Student: What is the starting design, and how does it sit on its target, sporulation protein YabP from Carboxydocella?

Target sequence: MESKKTVTGQRLEVLNREEVIITGVEHVDSFDEQVISLKTNLGNLILKGEGLNITQLNMEEGKLVVQGYLYSLTYAETKGGKSKGIFDKLLK

Starting minibinder, 84 residues: NEVKVIEKSAIINKKRLDIEERVFRNDEKGTYELDLYARFFDENGNEIRKFNFSIEGSESKKEELKKYFRQQIKLAIKIFKKLN

Tutor: The structures and binding effects here are all computed predictions, not experimental findings. The binder's fourth strand pairs with a target strand, with backbone hydrogen bonds from S54 and E56 to target T55, L57 and M59. Binder F53 and I55 rest against target L57. From the binder's first helix, Y68 reaches target H27, V28, L57 and M59, while Q71, Q72 and L75 gather around target F31. Salt bridges join binder R49 and K61 to target E33 and E60, respectively.

Student: With that as the parent sequence, what do the binder substitutions F53→L, K61→A and Y68→M do?

Tutor: Predicted affinity falls sharply. The candidate cannot be placed reliably, so its contacts are unknown. It gives up two aromatic rings that cover target L57 and the lysine that pairs with target E60, and any of these losses could matter.

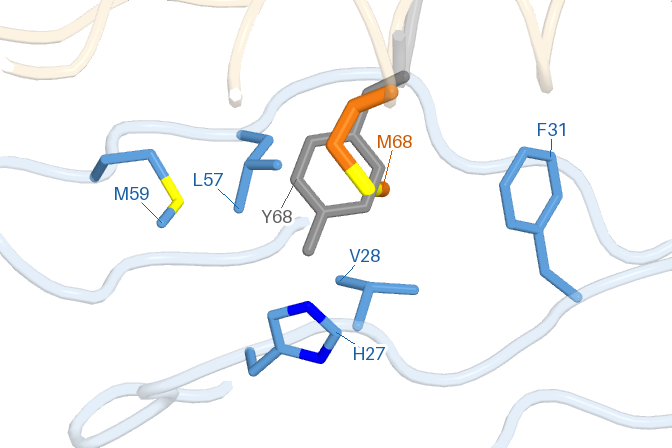
Y68→M is shown near target H27, V28, L57 and M59, with the old side chain gray, the new one orange and target residues blue. Throughout, dashed lines are the polar contacts of just the one model drawn; only those that persist from model to model count as bonds in the text.

Student: What about F51→Q, F53→L and I55→V?

Tutor: These are expected to reduce affinity. Positions 51 and 55 keep their partners, but leucine at 53 no longer reaches target L57, and binder K61 loses its salt bridge. New hydrogen bonds from binder Q72 apparently do not compensate.

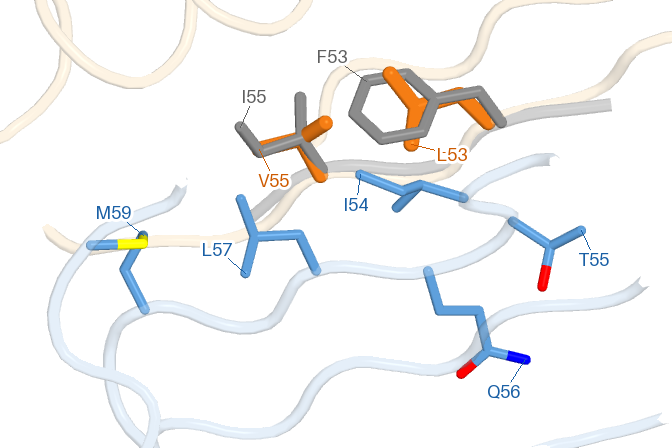
F53→L and I55→V appear beside target I54, T55 and L57.

Student: And F51→N, E56→T and L75→Y?

Tutor: Predicted affinity rises, and this becomes the parent sequence. Binder N51 only grazes target N53. T56 keeps the strand pairing and adds contact with target N58, and threonine generally suits strands. Y75 hydrogen-bonds to the backbone of target E33 and L52, and binder Q72 to that of target I54. This candidate alone cannot show which substitution helps.

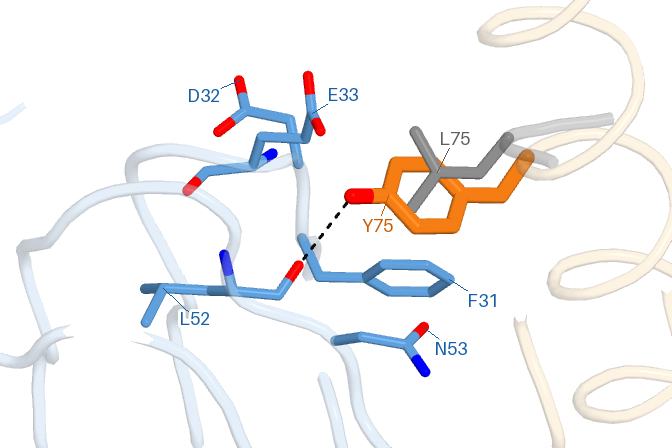
L75→Y is drawn with target F31, D32, E33 and L52.

Student: How does Q72→R fare on that parent?

Tutor: It lowers predicted affinity. Arginine keeps the bond to target I54 and adds one to target N53, but leaves target F31. Contact with that ring may be worth more than another hydrogen bond.

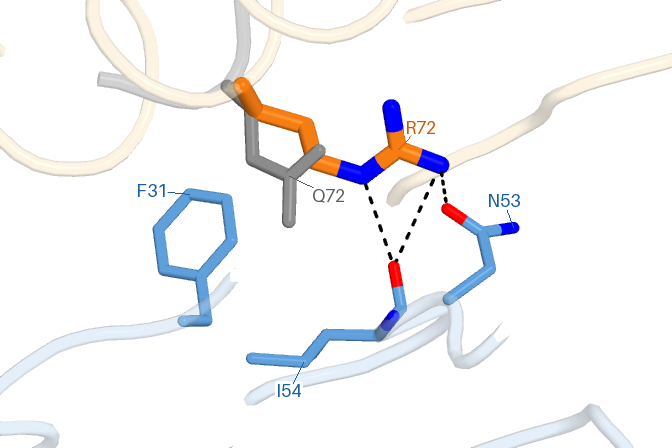
Q72→R is shown among target F31, N53 and I54.

Student: What happens with T56→G, K61→N and Y68→L?

Tutor: A large fall in affinity is predicted, with no dependable bound arrangement. Glycine may loosen the paired strand, and leucine cannot reproduce the tyrosine's hydrogen bond to the backbone of target V28.

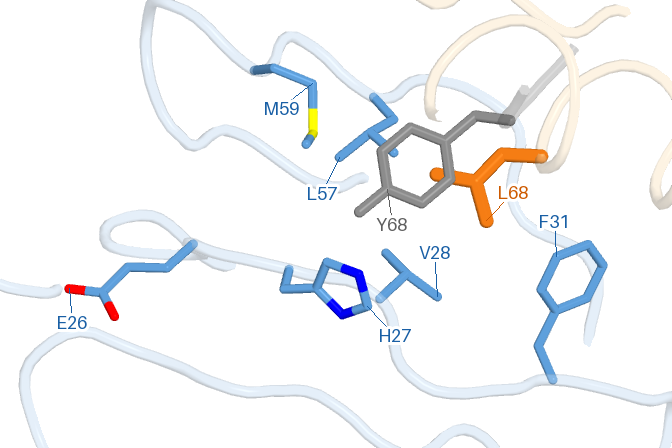
Y68→L appears with target H27, V28, L57 and M59.

Student: Suppose the substitutions are I55→W, G57→D and Y68→F?

Tutor: They are expected to reduce affinity greatly. The pose is uncertain, so I can only suggest reasons: tryptophan may crowd target L57, aspartate brings negative charge near target E60, and phenylalanine lacks the hydrogen-bonding hydroxyl.

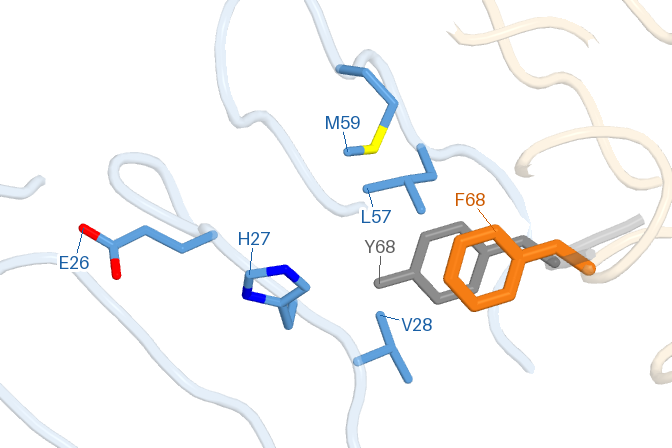
Y68→F is laid onto the parent's pose near target H27, V28, L57 and M59.

Student: What do F53→V, I55→V and Q71→A give?

Tutor: Predicted affinity falls steeply. Binder V53 loses target I54 and L57, and V55 loses target M59, although A71 still touches target F31. The salt bridge from binder R49 also goes. The smaller side chains probably leave the hydrophobic surface poorly covered.

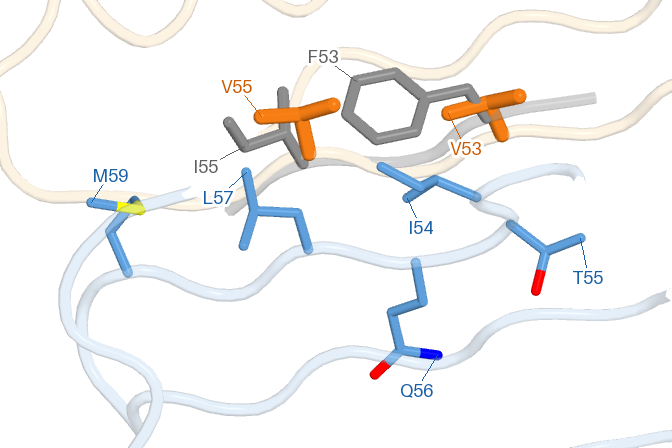
F53→V and I55→V are drawn against target I54, T55, L57 and M59.

Student: What if Y75→L restores the original leucine?

Tutor: That is expected to enhance affinity, and it is carried forward. Leucine gives up the tyrosine's hydrogen bonds but stays against target F31 and D32, while binder I79 regains target E33. Perhaps the smaller residue lets the helix settle better. The earlier gain therefore seems to come from F51→N, E56→T or both, which remain in the parent sequence.

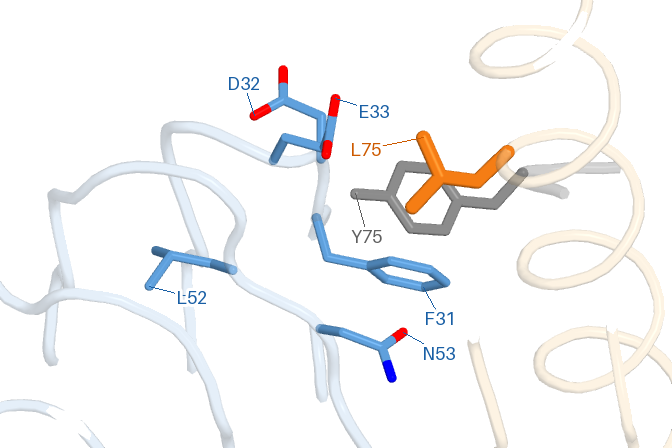
Y75→L is shown beside target F31, D32, E33 and L52.

Student: How about F53→I, Q72→N and L75→F?

Tutor: Predicted affinity falls. F75 adds contact with target E33, but I53 misses target L57, and the shorter N72 loses the bond to target I54. Binder N51 and N52 also part from target N53.

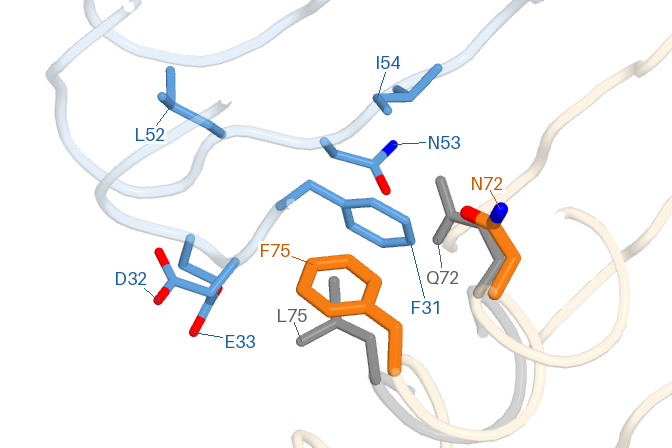
L75→F and Q72→N appear with target F31, D32, E33 and I54.

Student: What does E64→L do alone?

Tutor: It cuts predicted affinity severely and leaves no trustworthy pose. In the parent, E64 simply lies against target M59, which does not explain so large an effect. Its hydrogen bond to target H27 in the starting design hints at a polar role.

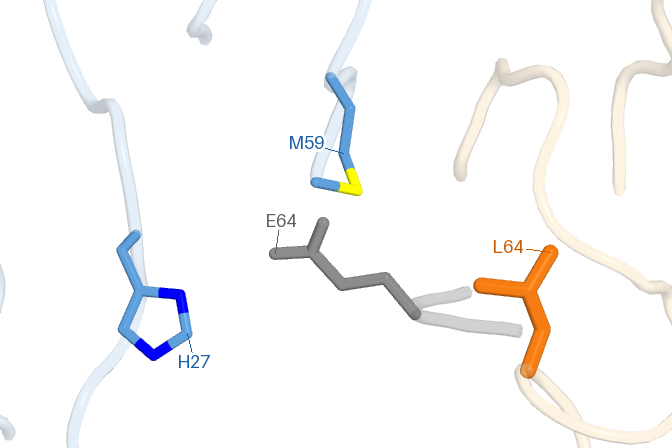
E64→L is overlaid on the parent's pose beside target H27 and M59.

Student: And I55→M, G57→S and Q71→L?

Tutor: Affinity is predicted to fall a long way. M55 and L71 keep their partners, while S57 now presses on target M59 and binder L65 loses it. A side chain at 57 may disturb the fit there, though these modest shifts hardly settle the cause.

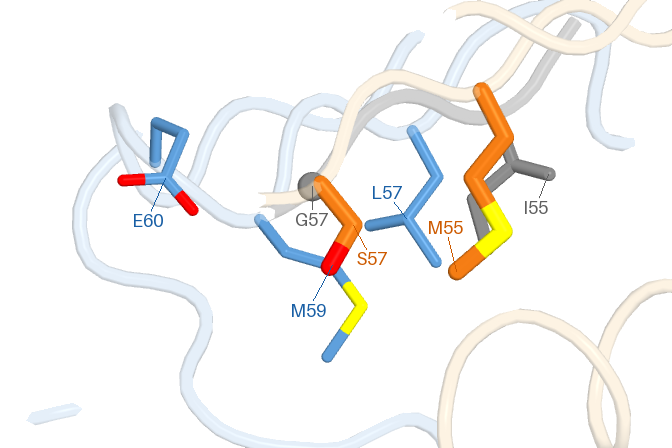
I55→M and G57→S are drawn near target L57, M59 and E60.

Student: What comes of S54→T, I55→V and L65→I?

Tutor: Predicted affinity rises, so all three enter the parent sequence. T54 retains the backbone bonds to target T55 and L57, and V55 still meets that leucine. Binder positions 55, 61, 64 and 65 all have less contact with target M59, so contacts do not explain the gain. The beta-branched threonine and valine may stabilize the strand.

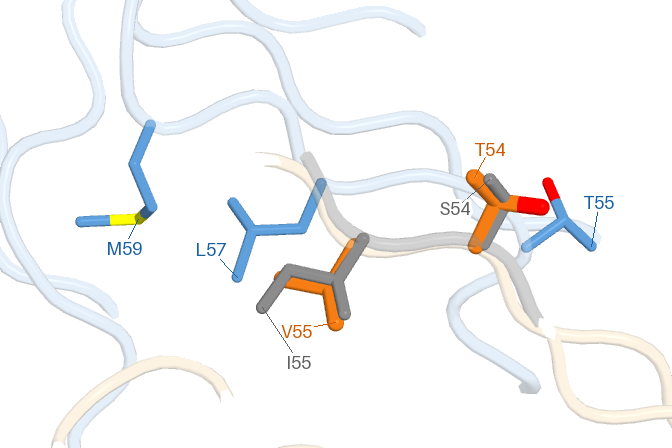
S54→T and I55→V are shown along target T55, L57 and M59.

Student: How do N51→Y, V55→I and Q71→N compare with that parent?

Tutor: They are expected to reduce affinity markedly. Y51 gains a hydrogen bond to target E33, I55 regains target M59, and N71 stays on target F31. However, binder T56 leaves target N58, and binder S58 and E64 lose hydrogen bonds to target E60 and H27. Local gains may come at the expense of the overall fit.

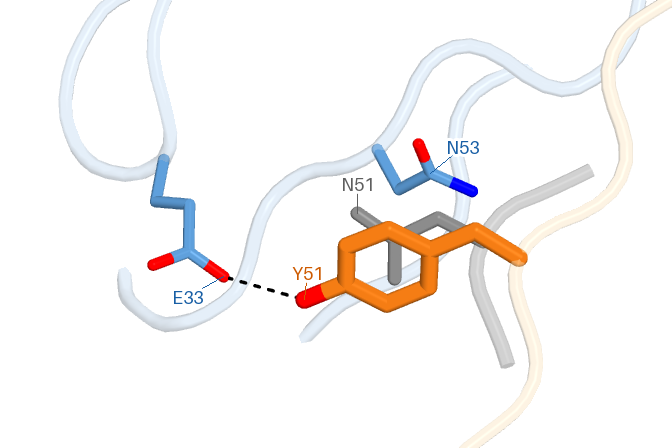
N51→Y appears beside target E33 and N53.

Student: What about K61→M, E64→Y and Q72→E?

Tutor: Predicted affinity drops heavily. M61 settles against target M59, but Y64 touches target H27 without the former hydrogen bond. E72 loses the bond to the backbone of target I54, plausibly because glutamate lacks glutamine's hydrogen-bond donor.

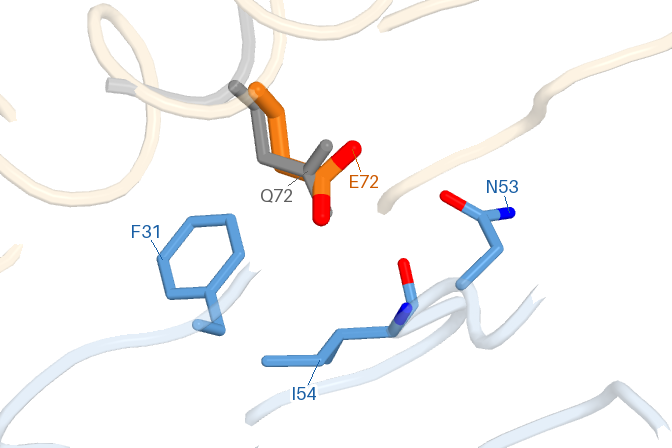
Q72→E is drawn with target F31, N53 and I54.

Student: What is the effect of G57→A?

Tutor: A large loss of predicted affinity. Glycine only brushes target M59 and E60, whereas alanine sits against M59, and binder E64 and Y68 gain contacts too. Those additions do not explain the loss. Since the serine and aspartate candidates also fare badly, this position may need glycine's small size or backbone freedom.

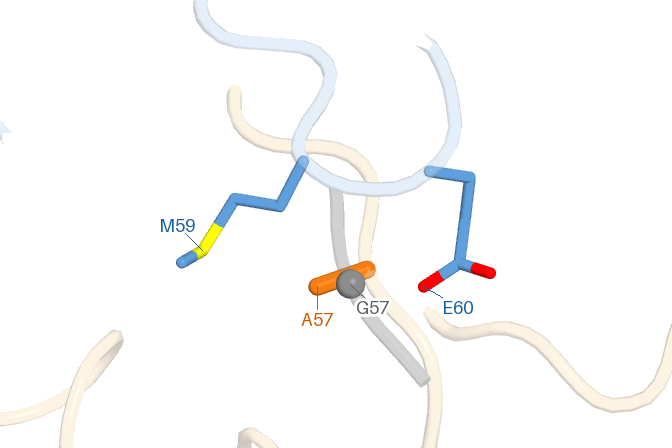
G57→A is shown next to target M59 and E60.

Student: And R49→K?

Tutor: Predicted affinity is essentially unchanged, and the parent sequence keeps arginine. Lysine also forms the salt bridge with target E33, suggesting that either positive side chain serves.

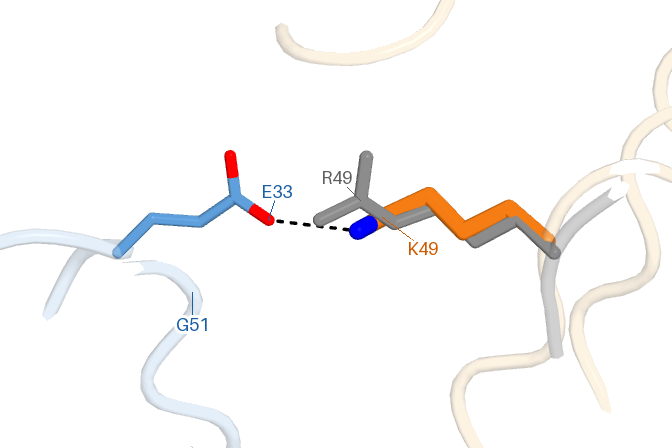
R49→K appears near target E33 and G51.

Student: What do F53→Q, Q71→K and L75→E do?

Tutor: Predicted affinity falls drastically, and the candidate has no reliable placement. Glutamine replaces the ring covering target I54 and L57, while charges arrive beside target F31. Binder E75 might also repel target D32.

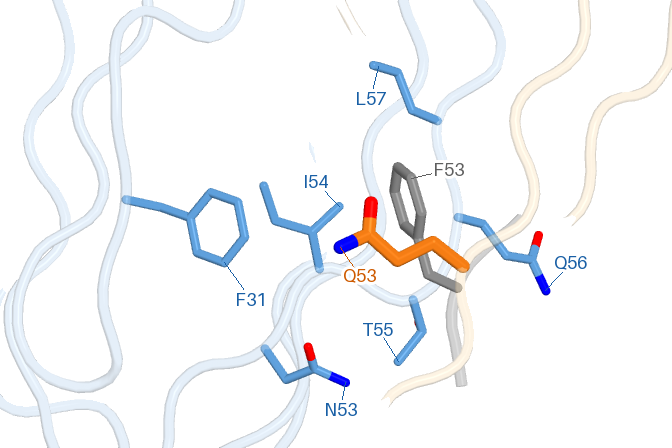
F53→Q is drawn with target F31, I54, T55 and L57.

Student: Which design comes out best overall?

Tutor: The one carrying F51→N, S54→T, I55→V, E56→T and L65→I. Its predicted affinity is far above the starting design's, and its interface is modelled with confidence.

Final sequence: NEVKVIEKSAIINKKRLDIEERVFRNDEKGTYELDLYARFFDENGNEIRKNNFTVTGSESKKEEIKKYFRQQIKLAIKIFKKLN

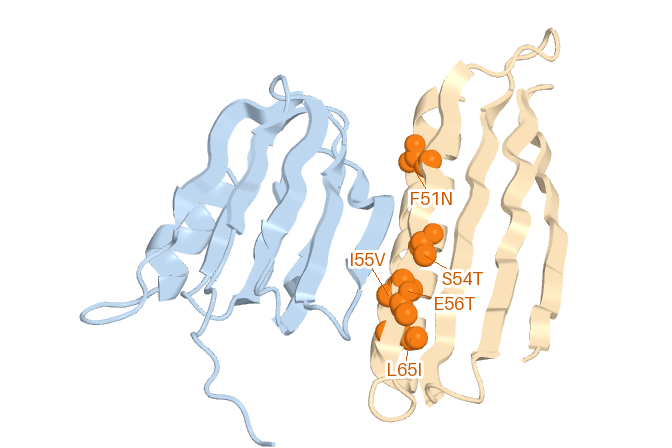
The whole final complex shows the target in pale blue and the binder in pale orange, with side chains that differ from the start as orange spheres.

Student: So what does this target want from a binder?

Tutor: The predictions favor a strand paired with target T55 through M59, with threonine, valine and threonine at binder positions 54 to 56, although these are never tested singly. They favor aromatic cover for target L57 from binder F53 and Y68, the latter also hydrogen-bonding to target H27 and V28. Every candidate replacing either does worse, always alongside other substitutions.

Single substitutions give firmer support to glycine at binder 57, glutamate at 64 near target H27, and glutamine at 72 and leucine at 75 against target F31. Arginine or lysine suits position 49, opposite target E33. The predictions argue against adding a side chain at 57, shrinking 53, putting leucine at 64, or placing charge or extra bulk around target F31, even when a substitution offers new hydrogen bonds.